A tyrosine sits on a helix near the C-terminus of the ketosteroid isomerase-like protein from Nonomuraea fuscirosea, where two loops of a starting nanobody met it. That nanobody was then mutated step by step, and each variant was compared with the current lead. Every structure and binding effect described here was predicted by computer, and none was measured.

Target sequence: MSDDEVRHLFQTVDTFDPDAFAKLLAEDVTMVFGNAEPMVGREAVADGLRAFYATIGGLRHRIVRHWRVGADSIAETEVTYRRLDGKDVSAAAVTIWRTRDDGLISDYRIFIDLAPLYATT

Starting nanobody: QVQLVESGGGLVQAGGSLTLSCVASGRTDNIYFYGWFRQAPGKEREFVAAILVETGITNYADSVKGRFTISRDDAKNTVYLQMNSLKPEETAVYYCAAIRPYYIGLSGGLSVYWGQGTQVTVSS

The predicted pose of the binder on its target:
Amino acid sequence: MSDDEVRHLFQTVDTFDPDAFAKLLAEDVTMVFGNAEPMVGREAVADGLRAFYATIGGLRHRIVRHWRVGADSIAETEVTYRRLDGKDVSAAAVTIWRTRDDGLISDYRIFIDLAPLYATT
Amino acid sequence: QVQLVESGGGLVQAGGSLTLSCVASGRTDNIYFYGWFRQAPGKEREFVAAILVETGITNYADSVKGRFTISRDDAKNTVYLQMNSLKPEETAVYYCAAIRPYYIGLSGGLSVYWGQGTQVTVSS
């Protein structure tokens, strides 16, 4: 059951559809992507992801392992980005999210180093 | 900090053409990406066109391919969207976006900047 929830989350992210992902979020969600300024609210998250997704051709996650601690879920993944120049770039990531009793995500944090994605050579 | 100011919006008849401009100012060194997005009333903001600064590679939404062209004048820090054969359903506020990478120590991230938008109205 918790394996199915984690799988569903990353399958939704891997659809490359910010609006599909936003449906999993609370209206007042906070999302932090790497060291970027927090995005607050479902619309701000969708708009931020829409901008980021315009810079790449797609993404997919491989779930390495995951944990649950109270309302917090933690997943270690390998994310592969398709760059617009046709190259694939992989990075290790940790995602931590908090789920409310109604099942919606209220806090979503991605710990990742995005530097390899922007390498020019 | 990057500021983006769009201009060139207005009223145009279906089948007509319009050129949007976006002037970037502030920390414009090392901008990775410029893009155009649009938002029709009651709808979500949607991607229109993008250009990667270093390579000049462009990307377009399927709905605008062949009709819209994104381009850049580096000397003027200006990004353009040439829109041809406009359709009434393309009535929207058009937003410019810029993405600037940053680094904290060895770790990298992104800052996304938005303009305030310019209205395009396509009459039938």
């Amino acid at each position: 059951m918790s394996d199915d929830e984690v799988r569903h989350l990353f399958q939704t992210v891997d659809t490359f559809d910010p609006d599909a992902f936003a449906k999993l979020l609370a209206e007042d969600v906070t999302m932090v992507f790497g060291n970027a300024e927090p995005m607050v609210g479902r619309e701000a998250v969708a708009d931020g992801l829409r901008a980021f997704y315009a810079t790449i051709g797609g993404l997919r996650h491989r779930i390495v392992r995951h944990w649950r601690v109270g309302a917090d879920s933690i997943a270690e993944t390998e994310v592969t980005y398709r760059r617009l120049d046709g190259k694939d770039v992989s990075a290790a990531a940790v995602t931590i999210w908090r789920t409310r009793d109604d099942g919606l995500i209220s806090d979503y944090r991605i710990f990742i180093d995005l530097a390899p994605l922007y390498a020019t050579t | 900090q990057v500021q983006l100011v769009e201009s060139g919006g207005g009223l145009v008849q279906a089948g007509g053409s319009l050129t949007l401009s976006c002037v970037a100012s502030g920390r414009t060194d090392n901008i990775y990406f410029y893009g155009w997005f649009r938002q029709a009333p009651g709808k979500e903001r949607e991607f229109v066109a993008a250009i990667l600064v270093e390579t000049g590679i462009t990307n377009y939404a399927d709905s605008v391919k062949g009709r819209f062209t994104i381009s850049r004048d580096d000397a003027k820090n200006t990004v353009y969207l040439q829109m041809n054969s406009l359709k009434p359903e393309e009535t929207a506020v058009y937003y410019c976006a810029a993405i600037r990478p940053y680094y904290i120590g060895l770790s990298g991230g992104l800052s996304v900047y938005w303009g305030q938008g310019t209205q395009v109205t396509v009459s039938s």

Residues are numbered sequentially along each chain, without an antibody numbering scheme. The tyrosine is target Y118, and the loops that met it were CDR1 and CDR3. The binder's framework lay against the helical target residues from D47 to A54, while CDR2 reached target L84.

## Variant 1: P101V

P101V was predicted to improve binding and became the current lead. This CDR3 position rested against target Y118 as either proline or valine, and a backbone hydrogen bond between binder G108 and target L114 disappeared. The contacts alone do not explain the gain.

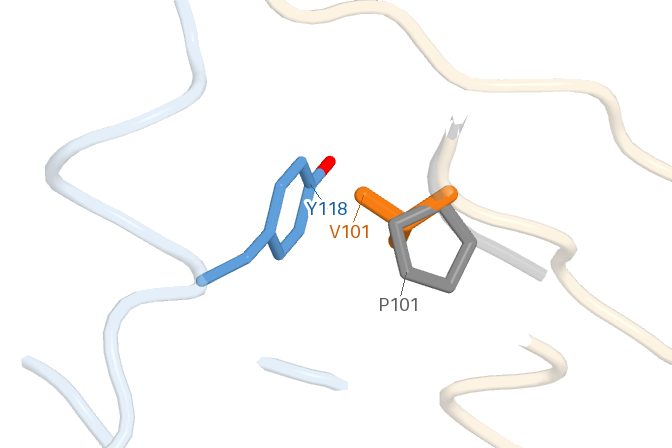
P101V beside target Y118, with the old side chain in gray, the new one in orange and the target in blue. Only one of the repeated predictions is pictured each time, with dashes for its possible hydrogen bonds; the discussion ignores those that don't recur across predictions.

## Variant 2: I57R

Predicted binding was weaker with I57R, so it was dropped. The CDR2 isoleucine had touched target L84 and D85. Arginine stayed against L84 and hydrogen-bonded to its backbone, but lost D85 despite their opposite charges. The new bond may not have repaid the lost packing.

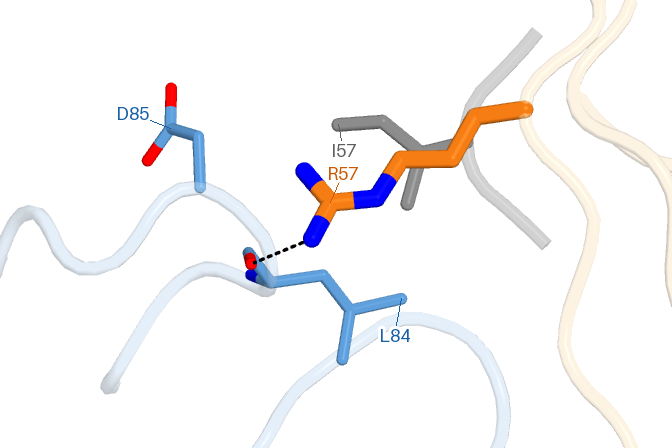
I57R near target L84 and D85.

## Variant 3: L110M

L110M had a positive predicted effect and was kept. In CDR3, leucine had nestled against target F52, L114 and Y118. Methionine traded L114 for target F33, and the backbone bond from binder G108 to target L114 returned. Its longer, unbranched side chain probably fitted better among these aromatic rings.

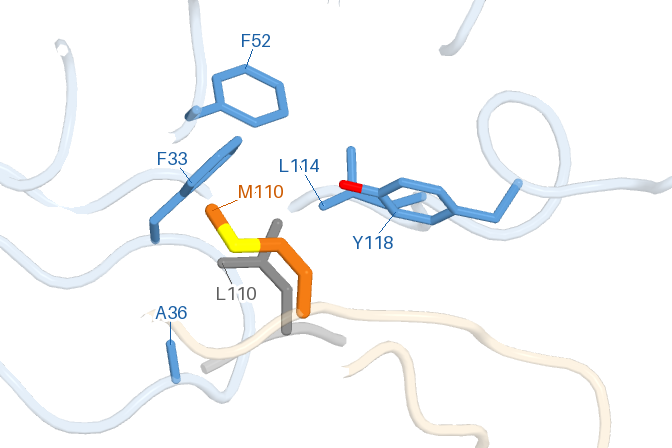
L110M among target F33, A36, F52, L114 and Y118.

## Variant 4: G108P

G108P was predicted to be helpful and joined the lead. The CDR3 glycine had made backbone hydrogen bonds to target D113 and L114. Proline bonded through its backbone to target N35 instead, and laid its ring against L114, A115 and Y118.

Elsewhere, binder R45 gained packing against target R50, and binder N59 bonded to the backbone of target A54, while binder Y102 and Y103 gave up contacts. The added nonpolar packing plausibly outweighed the losses.

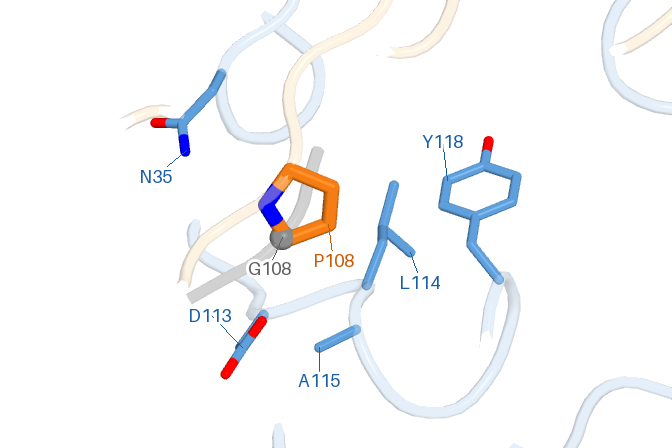
G108P with target N35, D113, L114, A115 and Y118.

## Variant 5: P108T

P108T was predicted to impair binding, and proline stayed. Threonine still touched target L114, A115 and Y118, but its backbone bond went to D113 in place of N35, and binder N59 lost its bond to target A54. Proline's advantage over both glycine and threonine may lie partly in how it restrains the loop.

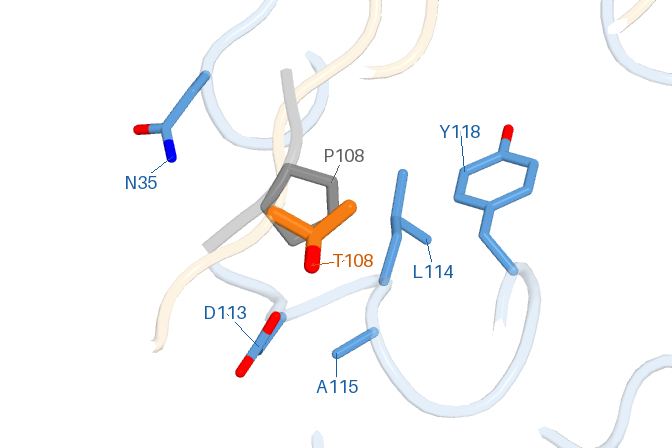
P108T with target N35, D113, L114, A115 and Y118.

## Variant 6: N30D/G109T

N30D/G109T gave stronger predicted binding, and both mutations were carried forward. Position 30 in CDR1 had no lasting target contact in either form. In CDR3, threonine settled against target N35, which glycine had only grazed. Meanwhile, binder Y102 and P108 lost hydrogen bonds to N35, and binder E54 left target T120. The fuller packing could have helped, but neither mutation was tested alone.

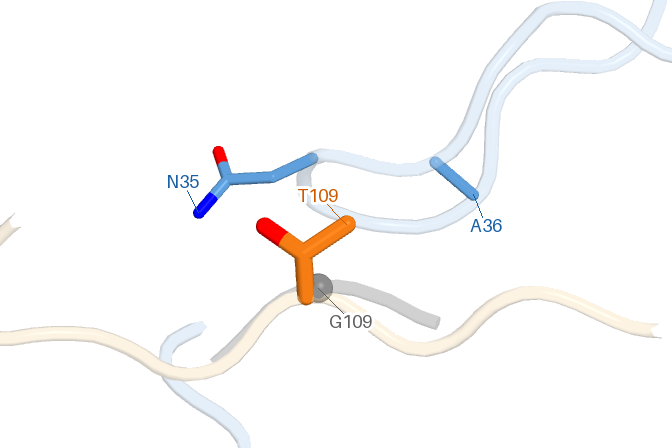
G109T beside target N35 and A36.

## Variant 7: I99V/T109R

The predicted effect of I99V/T109R was negative, and this CDR3 pair was discarded. Isoleucine had sat against target A51, whereas the shorter valine merely brushed A51 and T55. Binder framework residues F37 and W114 also lost A51. Arginine kept threonine's contact with target N35. Looser packing around A51 is a plausible cause, though the two mutations' effects cannot be separated.

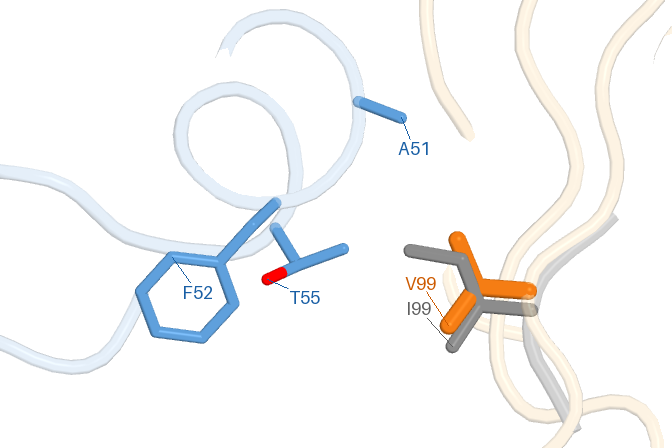
I99V near target A51, F52 and T55.

## Variant 8: I57L

I57L was predicted to be harmful, so the lead kept isoleucine. Leucine held on to target D85 but lost L84. The two side chains are the same size, which suggests that the position of the branch mattered against this target loop.

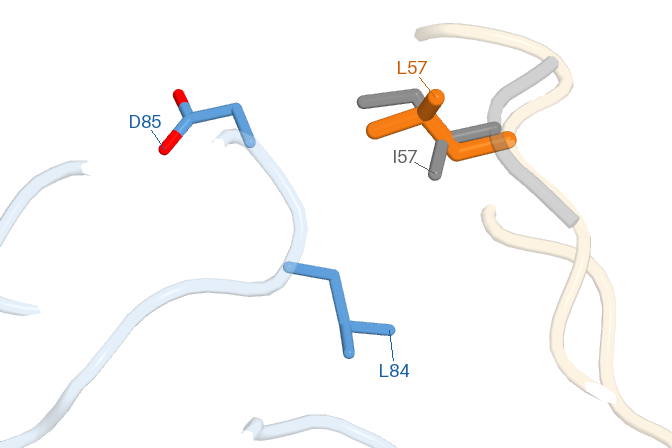
I57L beside target L84 and D85.

## Variant 9: M110K

M110K weakened predicted binding and was set aside. Lysine retained target F33 and F52 and added L114, while binder T109 picked up target A36. Although the contacts grew, they put a charged group in hydrophobic surroundings, where shedding its water was probably costly.

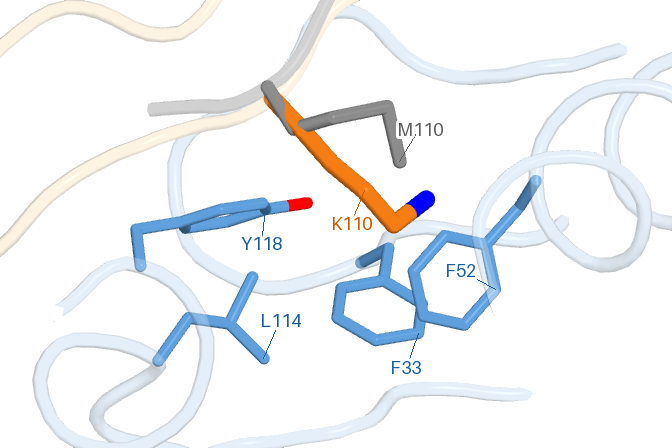
M110K among target F33, F52, L114 and Y118.

## Variant 10: V101M

With V101M, predicted binding was much weaker, and valine remained. Both side chains touched target Y118, but with methionine present, binder P108 no longer did. The longer chain may have disturbed the way CDR3 fitted around the tyrosine.

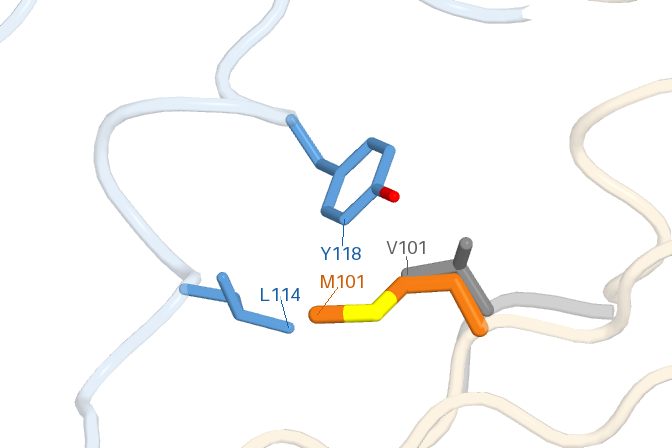
V101M near target L114 and Y118.

## Variant 11: Y34M

Y34M was predicted to be harmless but offered no clear gain, so it was not adopted. Neither tyrosine nor methionine at this CDR1 position made a persistent contact with the target, consistent with the neutral result.

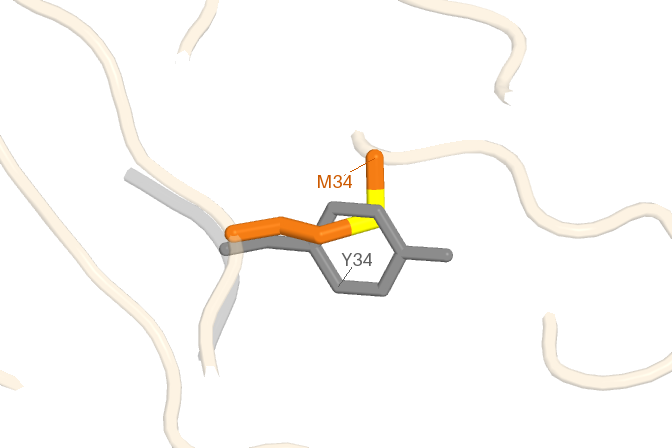
Y34M, with no target residue close enough to be drawn.

## Variant 12: Y32H/Y103F

Y32H/Y103F was predicted to impair binding and was left behind. In CDR1, histidine kept target Y118 but lost T55, while position 103 in CDR3 had no stable contact before or after. Binder F33 also lost target A54, and binder L52 lost target L84. A new salt bridge between binder E44 and target R50 apparently did not compensate. Neither mutation can be blamed individually.

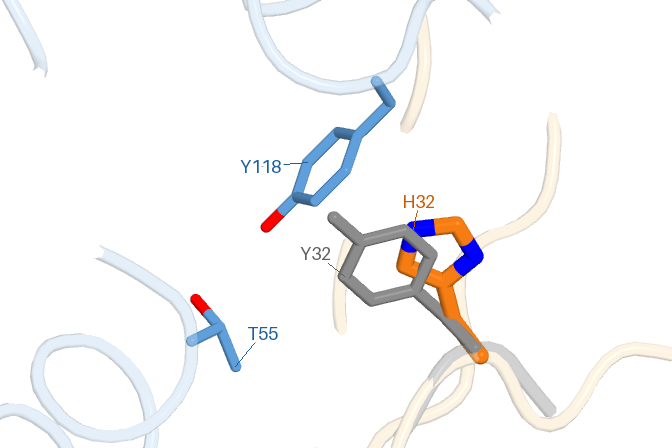
Y32H with target T55 and Y118.

## Variant 13: L52F

L52F strengthened predicted binding and entered the lead. The CDR2 leucine had touched target L84, and phenylalanine reached both L84 and T55. Binder T109 gained target A36, while binder I57 lost target D85. The larger ring probably helped by spanning the space between the target's helix and loop.

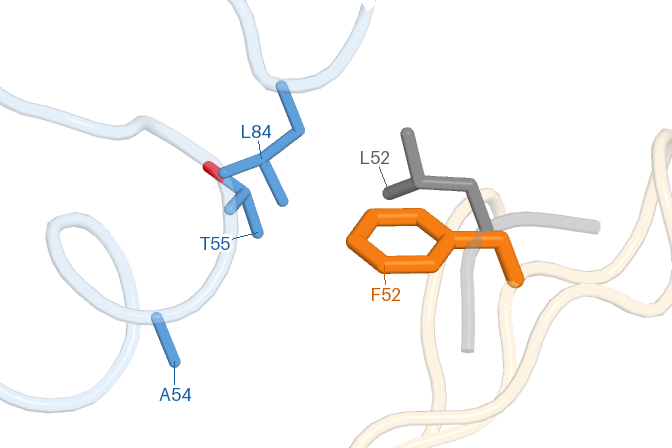
L52F near target A54, T55 and L84.

## Variant 14: M110W

M110W had a negative predicted effect, so methionine was retained. Tryptophan contacted target F33 and F52 but lost Y118. Nearby, binder I104 met target N35, and binder T109 exchanged packing against target A36 for a hydrogen bond to its backbone. The rigid indole may have been too bulky to sit as methionine did.

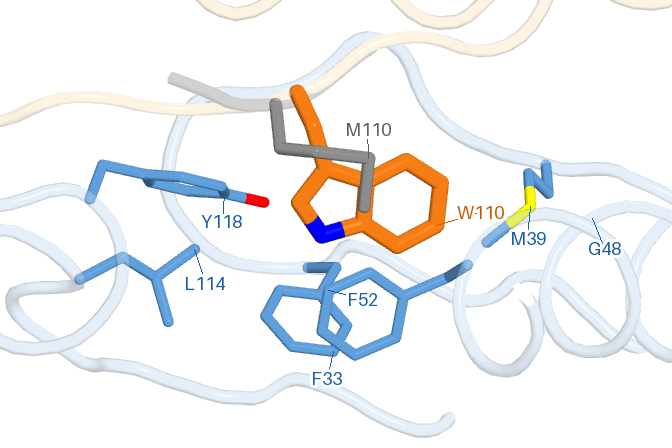
M110W among target F33, M39, G48, F52, L114 and Y118.

## Variant 15: I99Y

I99Y was predicted to be harmful and was not kept. Tyrosine preserved the contact with target A51, added F52 and T55, and hydrogen-bonded to Y118. Binder M110 gained target L114, but binder W114 lost target A51. These mostly richer contacts do not readily explain the outcome, although crowding around A51 is possible.

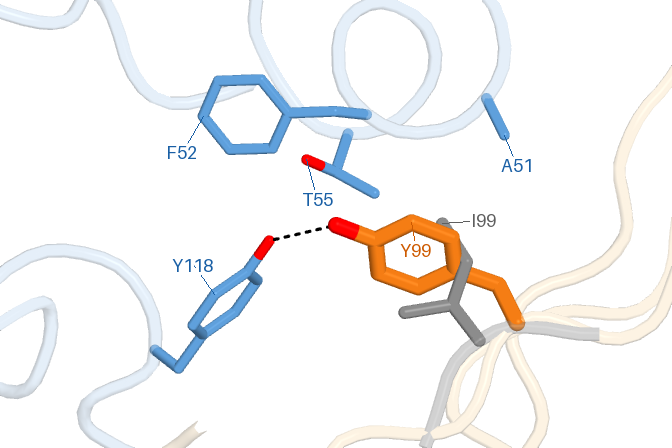
I99Y with target A51, F52, T55 and Y118.

## Variant 16: Y32L

Y32L made predicted binding far weaker, and tyrosine stayed. Like histidine earlier, leucine kept target Y118 but lost T55. Together, the results suggest that this position needed tyrosine's long aromatic side chain to reach both.

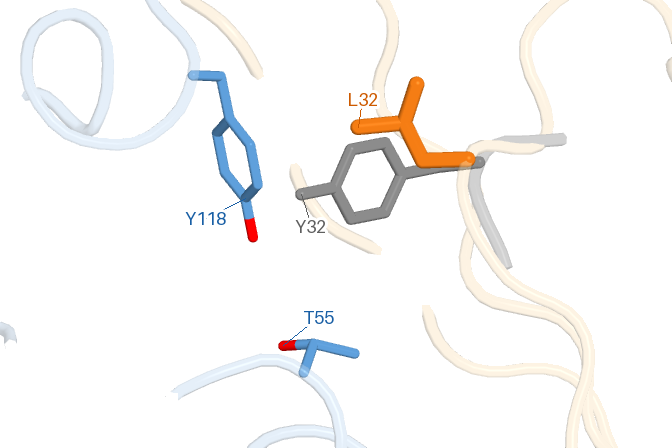
Y32L beside target T55 and Y118.

## What this target wants

The best design was variant 13, which carried N30D/L52F/P101V/G108P/G109T/L110M. Its predicted binding was far stronger than the starting nanobody's, and its interface was modelled with confidence.

Final nanobody: QVQLVESGGGLVQAGGSLTLSCVASGRTDDIYFYGWFRQAPGKEREFVAAIFVETGITNYADSVKGRFTISRDDAKNTVYLQMNSLKPEETAVYYCAAIRVYYIGLSPTMSVYWGQGTQVTVSS

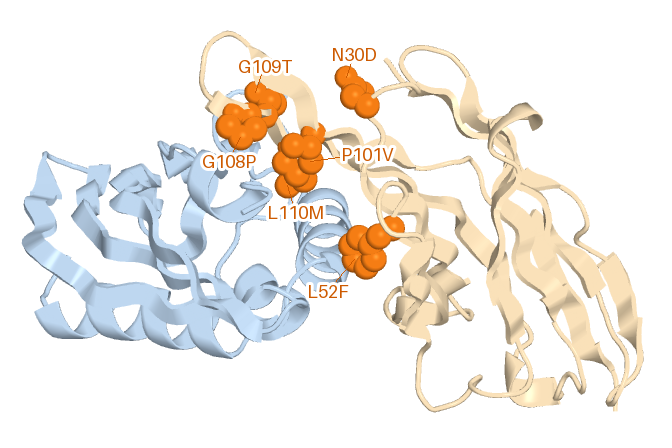
The final complex, with the target in pale blue, the binder in pale orange and side chains that differ from the start as orange spheres.

The predictions favored closely fitted, mostly nonpolar packing around target Y118. In the binder's CDR3, that meant a compact valine at 101, a proline at 108 against target L114, A115 and Y118, and a flexible, uncharged methionine at 110 reaching target F33 and F52. Threonine at 109 covered target N35 and A36, though its benefit was seen only together with N30D.

Target T55 was best served by aromatic bridges, with binder Y32 linking it to target Y118 and binder F52 linking it to target L84. Isoleucine was preferred at binder positions 57 and 99, the latter joining binder F37, V112 and W114 around target A51.

The predictions argued against charge or great bulk at binder position 110, a long chain at 101, a large ring at 99 and a shorter side chain at 32. Extra contacts or hydrogen bonds did not reliably help, and side chains that added packing appeared to pay off only when their shape and polarity suited the site.